The target is Lsr2, a protein from Actinomycetes.

Target sequence: MTSTFHNEIKLGEVNYRLSATTDSDESMVLDLLGSLDSGEVVADGRLRLPVEGGTTIGKLLARVLGAHTRLRSRASRHANANQPWTESLDTELRTTWLTPTDAPSPTLIRSLADDMQRSPTAIRARLARVGCDPDVPGRELSATAAVLLGGKSGATQGKT

Starting minibinder sequence: MSFDEFIEYMKKRVVKEVKELLKKNGLEISEEEIEKAFDKYAKLYEEEIKEYHEESDDEDYENNKDWIVVFKIKILDYFLEKAQ

Predicted structure:
Amino acid sequence: MTSTFHNEIKLGEVNYRLSATTDSDESMVLDLLGSLDSGEVVADGRLRLPVEGGTTIGKLLARVLGAHTRLRSRASRHANANQPWTESLDTELRTTWLTPTDAPSPTLIRSLADDMQRSPTAIRARLARVGCDPDVPGRELSATAAVLLGGKSGATQGKT
Amino acid sequence: MSFDEFIEYMKKRVVKEVKELLKKNGLEISEEEIEKAFDKYAKLYEEEIKEYHEESDDEDYENNKDWIVVFKIKILDYFLEKAQ
């Protein structure tokens, strides 16, 4: 007996299709295809597995891919992730944030993260510490809120 | 740690710390009100936190204070602005 199951998902800009075909001889074949909307193929693969133990092999695959993703995240950590913030960097953050712009907050945060080689979350946190509202470009936070967390208030130089 | 456990970990820590900071500034805000504010911002940031959580392990969660800082300052700002 031959049966085919397939599923499709979109992850980022890639459309993934995974097909599993079994026949009466106890084998199954998994076919993976990942393509961009342009039609360019960026992922493909074929696995031949015994039908028995498919659930177990599926869990093994998930564990290996998960481990690889975690290793890659550690290796691709932003170059400046553990470097101290400087007064020059704080001024650049604050000046950029308080300069009029049409860009939405997430776009500006990603640009700053790339420019400074820090994670987007680190950018959000530092914006807050230098008295900028990380959700509203151009907006200053309450000076009291910034001071309570040991941050700088709305002047060019924060208070200790 | 699951996403829900990560959110709950942050919530417990943020609520406690914000309550103390507001009290230092003369504001007695109930834990219940601070929890509501946390839940609002957690929903607002949900996709970003999910992306972060998906790529982190347990040690990263315990050592990464950046989301805690974001929640604390946004919630402090909210209540301090409201009190004016």

All structures and outcomes here are computed predictions, and none comes from an experiment.

The first variant combines L21M and D77M. The binder's Leu21 only grazes the target's Leu148 and Leu149. Its Asp77, in the third helix, forms a salt bridge with the target's Arg139, hydrogen-bonds to the backbone of Ser142, and lies against Leu141, near the like-charged Asp133. The pair is predicted to weaken binding and is dropped. No reliable bound arrangement emerges, but methionine cannot replace the aspartate's polar bonds, which may explain the loss.

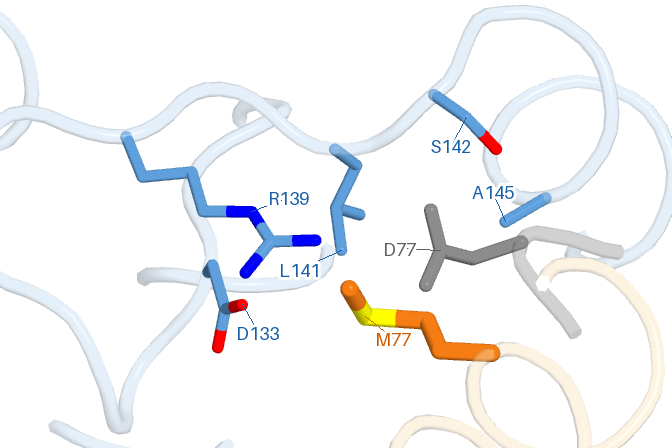
D77M beside the target's Asp133, Arg139, Leu141 and Ser142, with the old side chain gray, the new one orange and target residues blue. The close-ups each come from a single predicted structure, whose polar contacts are dashed; the text counts only contacts that most of the models share.

Next come D60A and K74D. The binder's Asp60, in a loop, has no lasting target contact, while Lys74 forms salt bridges with the target's Asp133 and Asp135, close to Arg139. This variant is expected to be a much weaker binder, so the starting design stays. Its position on the target is uncertain, though an aspartate facing those acidic residues would probably turn attraction into repulsion.

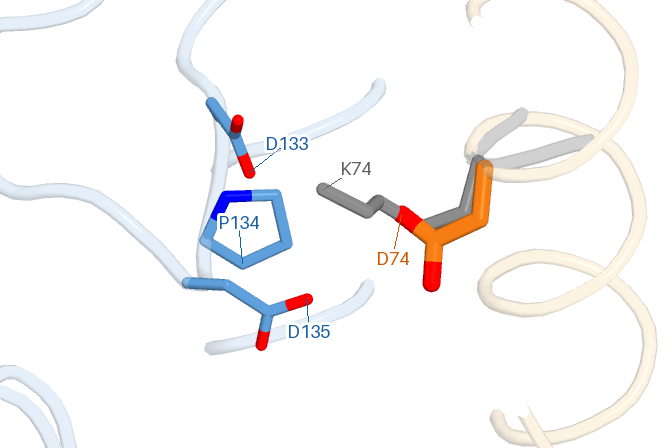
K74D, laid onto the earlier design's pose, with the target's Asp133, Pro134 and Asp135.

E55L changes a second-helix glutamate that brushes the target's Ser73, and I73F changes an isoleucine resting against the target's Ala128, Leu141 and Leu149. Predicted binding is essentially unchanged, and neither mutation is kept. The binder's Leu55 meets the target's Arg70, while Phe73 retains the isoleucine's partners and adds Arg129 and Ala146. This largely nonpolar patch seems to accommodate a ring without rewarding the extra contact.

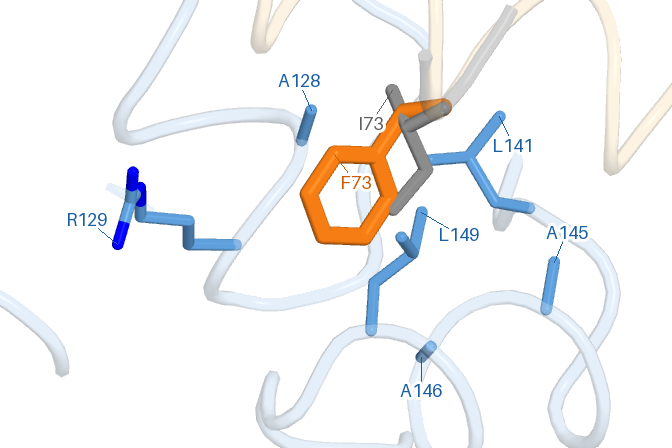
I73F among the target's Ala128, Arg129, Leu141, Ala146 and Leu149.

W67Y and V70E alter adjacent turns of the third helix. The binder's Trp67 hydrogen-bonds to the target's Thr121 and leans on it and Arg124, while Val70 sits against Arg124 and Ala125. Together the mutations are predicted to destabilize the complex severely, and they are discarded. The new contacts cannot be trusted. Burying a charge in place of valine could be costly, as could shrinking the aromatic ring.

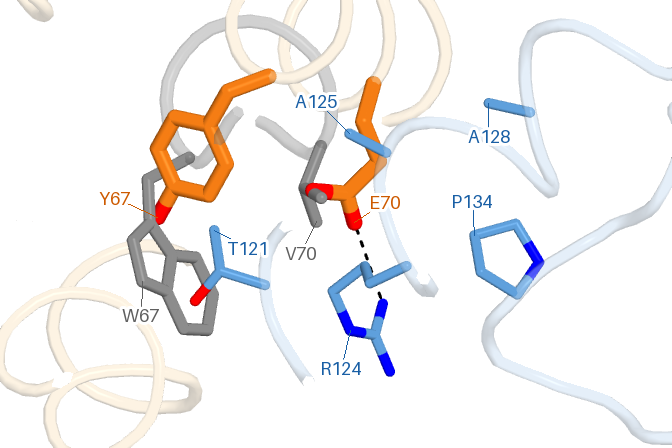
V70E and W67Y near the target's Thr121, Arg124 and Ala125.

The following variant carries D57E and D66W. The binder's loop residue Asp57 pairs with the target's Arg74, and Asp66 fits against the target's Thr121, Ala122 and Ala125. The predicted effect is strongly negative, so the starting design remains in place. No dependable pose is found. Since D57E preserves charge, suspicion falls on position 66, where tryptophan may suit the target's helix less well than a short polar group.

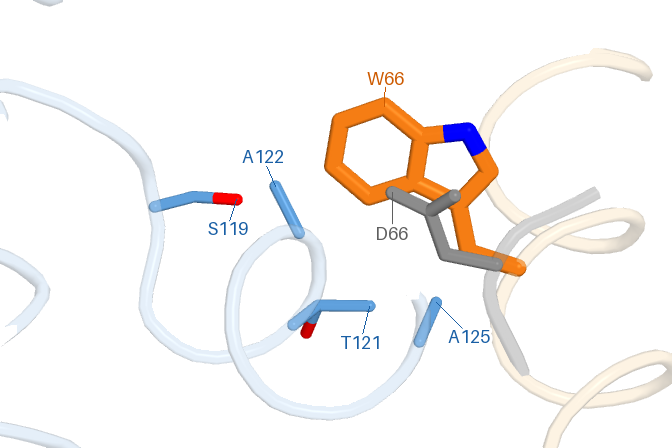
D66W with the target's Ser119, Thr121, Ala122 and Ala125.

W67H replaces the tryptophan lying on the target's Thr121 and Arg124, while I73W replaces the isoleucine on its Ala128, Leu141 and Leu149. A weaker binder is expected, and both are set aside. The placement is unresolved. Histidine offers less surface than tryptophan, and Trp73 may exceed the room that sufficed for phenylalanine, so either could be responsible.

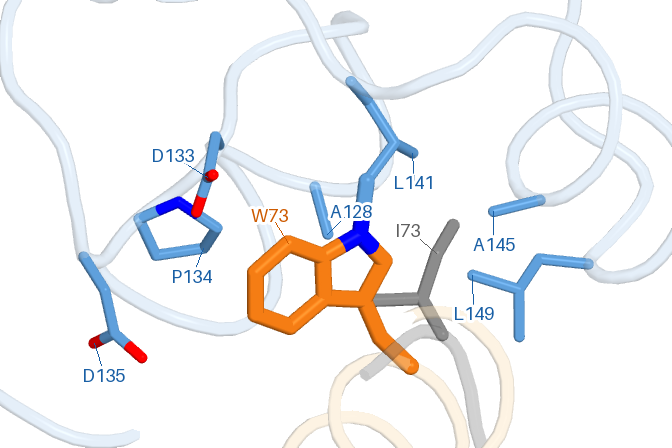
I73W near the target's Ala128, Leu141, Ala145 and Leu149.

E48Q and E55Q neutralize two glutamates in the binder's second helix. Glu48 makes a salt bridge with the target's Arg124, and Glu55 has only a glancing contact with its Ser73. The predicted stability of the complex stays about level, and the variant is not adopted. Gln48 hardly reaches Arg124, Gln55 hydrogen-bonds to the target's Arg77, and the binder's Asp57 gains a salt bridge with the target's Arg70. Either the original bridge matters little or the new bonds offset its loss.

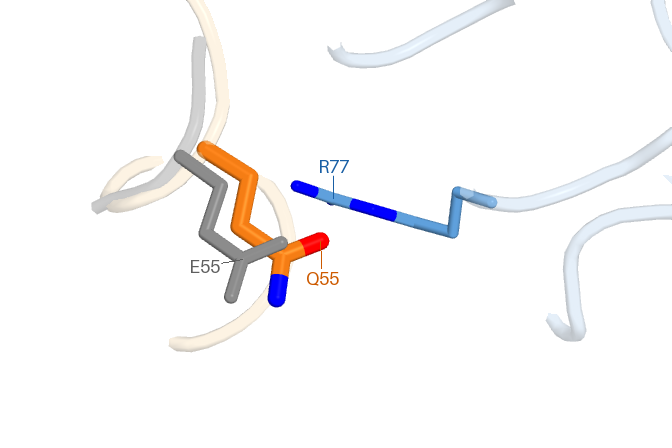
E55Q and the target's Arg77, with the old binder laid onto the new pose.

Near the end of the third helix, L80G removes a side chain that covers the target's Thr144 and Ala145, and E81N changes one that skims its Arg139 and Ser142. The predicted effect is neutral, leaving the starting design as the best design so far. Both new residues touch the target only lightly. Meanwhile the binder's Leu76 settles against the target's Leu148 and its Asp77 gains a hydrogen bond to Ser142, perhaps compensating for the missing leucine.

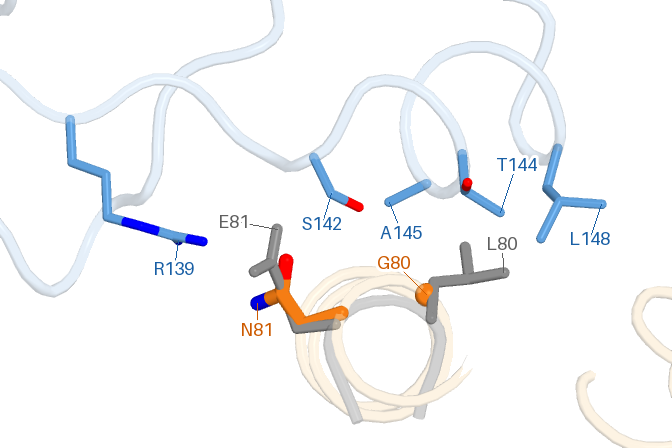
L80G and E81N beside the target's Arg139, Ser142, Thr144 and Ala145.

D77I and L80Y affect the same region, where the binder's Asp77 bonds to the target's Arg139 and Ser142, and Leu80 rests on Thr144 and Ala145. They are predicted to destabilize the complex and are not retained. The model cannot place this binder with confidence. Like methionine, isoleucine gives up the polar bonds at position 77, a plausible shared cause, although the bulkier tyrosine may contribute.

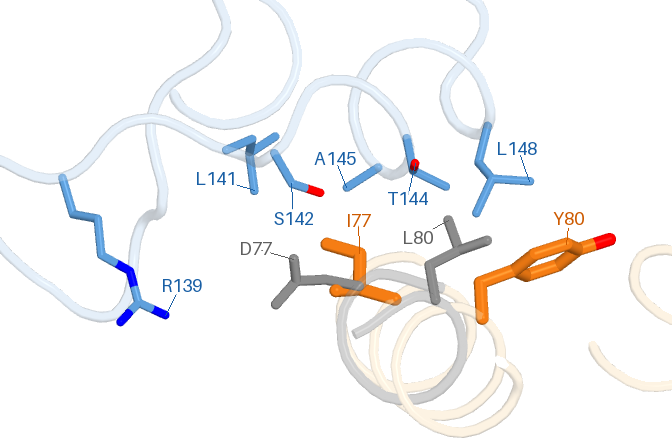
D77I and L80Y with the target's Arg139, Leu141, Ser142, Thr144 and Ala145.

With W67S and K74H, the mutations fall on the tryptophan against the target's Thr121 and Arg124 and the lysine paired with its Asp133 and Asp135. Binding is predicted to weaken, and the starting design stands. With no clear pose, the explanation rests on chemistry: serine loses the broad ring, and histidine is shorter than lysine and mostly uncharged.

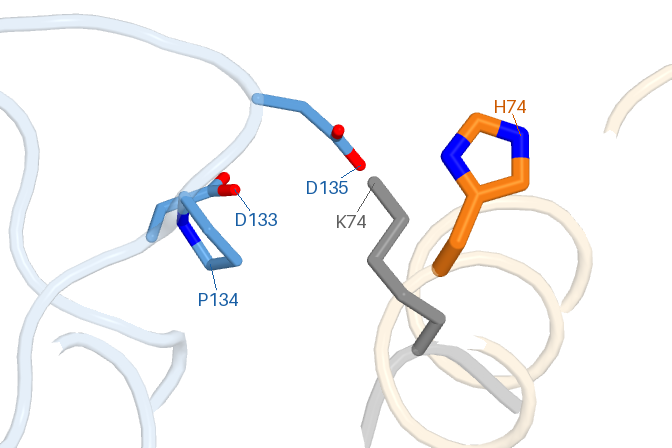
K74H next to the target's Asp133, Pro134 and Asp135.

Y45F removes the hydroxyl from a binder tyrosine that touches and hydrogen-bonds to the target's Asp135. It comes with D66A, at the aspartate against the target's Thr121, Ala122 and Ala125. The result is expected to be a far weaker binder and is abandoned. Its binding mode is undetermined. The lost hydrogen bond may matter, and since both large and small replacements of Asp66 accompany predicted losses, its particular shape or polarity may matter too.

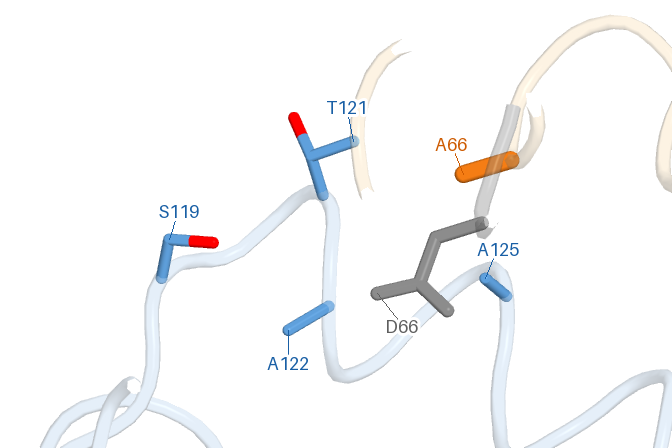
D66A facing the target's Ser119, Thr121, Ala122 and Ala125.

Another variant pairs L44M, at a leucine just brushing the target's Asp135, with K74P, at the lysine bridging its Asp133 and Asp135. This is predicted to weaken binding sharply, so neither is carried forward. No trustworthy complex is obtained. Proline could distort the third helix, and, like the aspartate and histidine tried here, it lacks lysine's long, positively charged side chain.

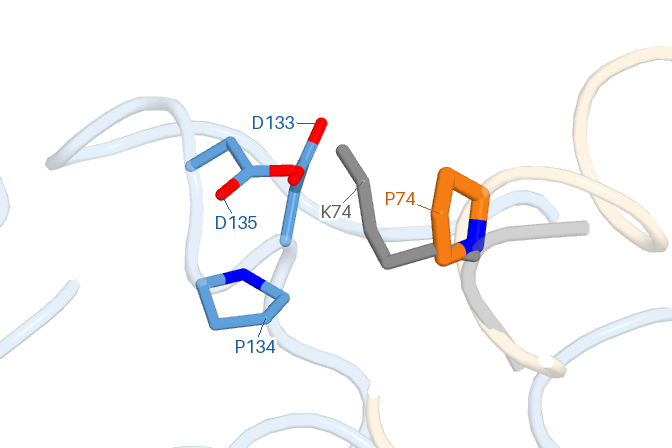
K74P alongside the target's Asp133, Pro134 and Asp135.

E48F and Y52D lie a turn apart in the binder's second helix. Glu48 is the salt-bridge partner of the target's Arg124, while Tyr52 makes no consistent target contact. The pair is predicted to strengthen binding greatly, and this becomes the best design so far. Phe48 lies against the target's Pro106 and Arg124, and Asp52 hydrogen-bonds to its Thr121. An aromatic face suits both proline's ring and arginine's long side chain, and may be worth more than the salt bridge. The new hydrogen bond could help as well, and their shares cannot be separated.

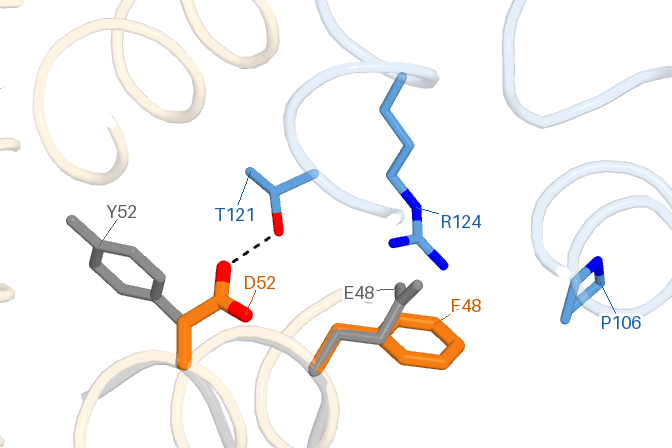
E48F and Y52D with the target's Pro106, Thr121 and Arg124, the old binder laid onto the new pose.

On this new background, E17R changes a first-helix residue with no persistent target contact, and D52L replaces the aspartate bonded to the target's Thr121. The predicted effect is large and negative, so both are dropped. Arg17 still has no steady partner, while Leu52 touches Thr121 without a hydrogen bond. Elsewhere, the binder's Leu21 gains contact with the target's Leu148 and Leu149, and its Ile73 loses contact with Ala145. The missing hydrogen bond is the likeliest cause, though an indirect effect of Arg17 remains possible.

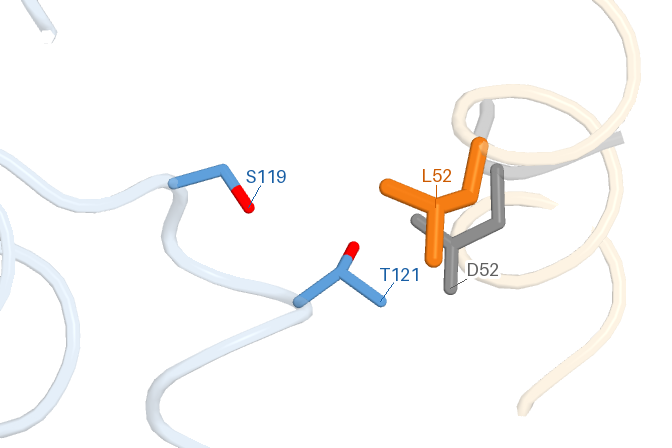
D52L near the target's Ser119 and Thr121, with the old binder laid onto the new pose.

V69T and I73A are also made on the design carrying E48F and Y52D. There, the binder's Val69 contacts the target's Ala125 and Arg129, and Ile73 contacts Ala128, Leu141, Ala145 and Leu149. The variant is expected to be a stronger binder, and both mutations are kept. Thr69 holds valine's contacts, reaches Leu149 and hydrogen-bonds to Arg129, while Ala73 touches only Leu149. The binder's Lys74 fits more snugly against the target's Asp135, although Leu76 loses contact with the target's Leu149 and Glu81 loses a salt bridge to its Arg139. Threonine adds a hydroxyl within a valine-like shape, which may explain the gain, while alanine may let the helix settle or may simply be tolerated.

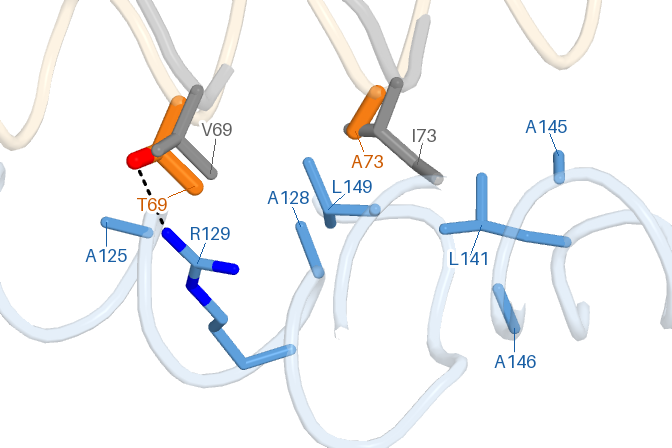
I73A and V69T among the target's Ala125, Ala128, Arg129, Leu141 and Leu149.

This variant is the best overall. With E48F, Y52D, V69T and I73A, it has a confidently modelled interface and is predicted to bind much more strongly than the starting design.

Final sequence: MSFDEFIEYMKKRVVKEVKELLKKNGLEISEEEIEKAFDKYAKLYEEFIKEDHEESDDEDYENNKDWITVFKAKILDYFLEKAQ

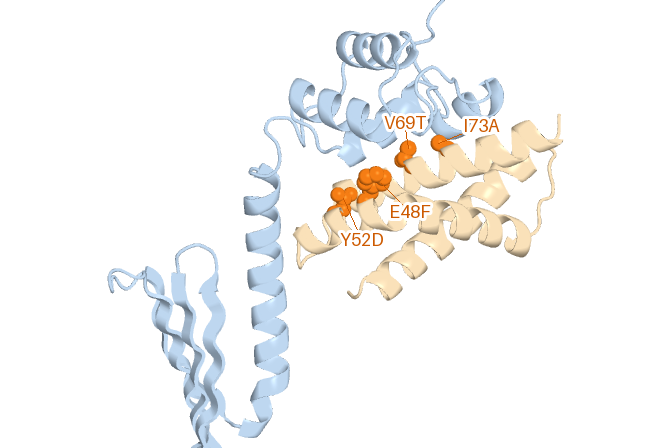
The whole final complex, with the target pale blue, the binder pale orange and side chains that differ from the start as orange spheres.

For this target, the predictions favor a binder whose third helix carries most of the interface, supported by the second. Because mutations came in pairs, each preference is an inference. In the third helix, they favor Asp66, a broad aromatic Trp67 and a nonpolar Val70 against the target's Thr121 to Ala125, with Thr69 bonding to its Arg129. Further along, they favor a long, positive Lys74 for the target's Asp133 and Asp135, and a negative Asp77 for its Arg139 and Ser142. In the second helix, they favor an aromatic Phe48 against the target's Pro106 and Arg124, a hydrogen-bonding Asp52 at its Thr121, and the Tyr45 hydroxyl at its Asp135.

Binder positions 55, 73, 80 and 81 appear more forgiving, and alanine is enough at 73. The predictions argue against nonpolar replacements at 52, 66 or 77, smaller residues at 67, a negative charge at 70, tryptophan at 73, and losing the positive charge at 74.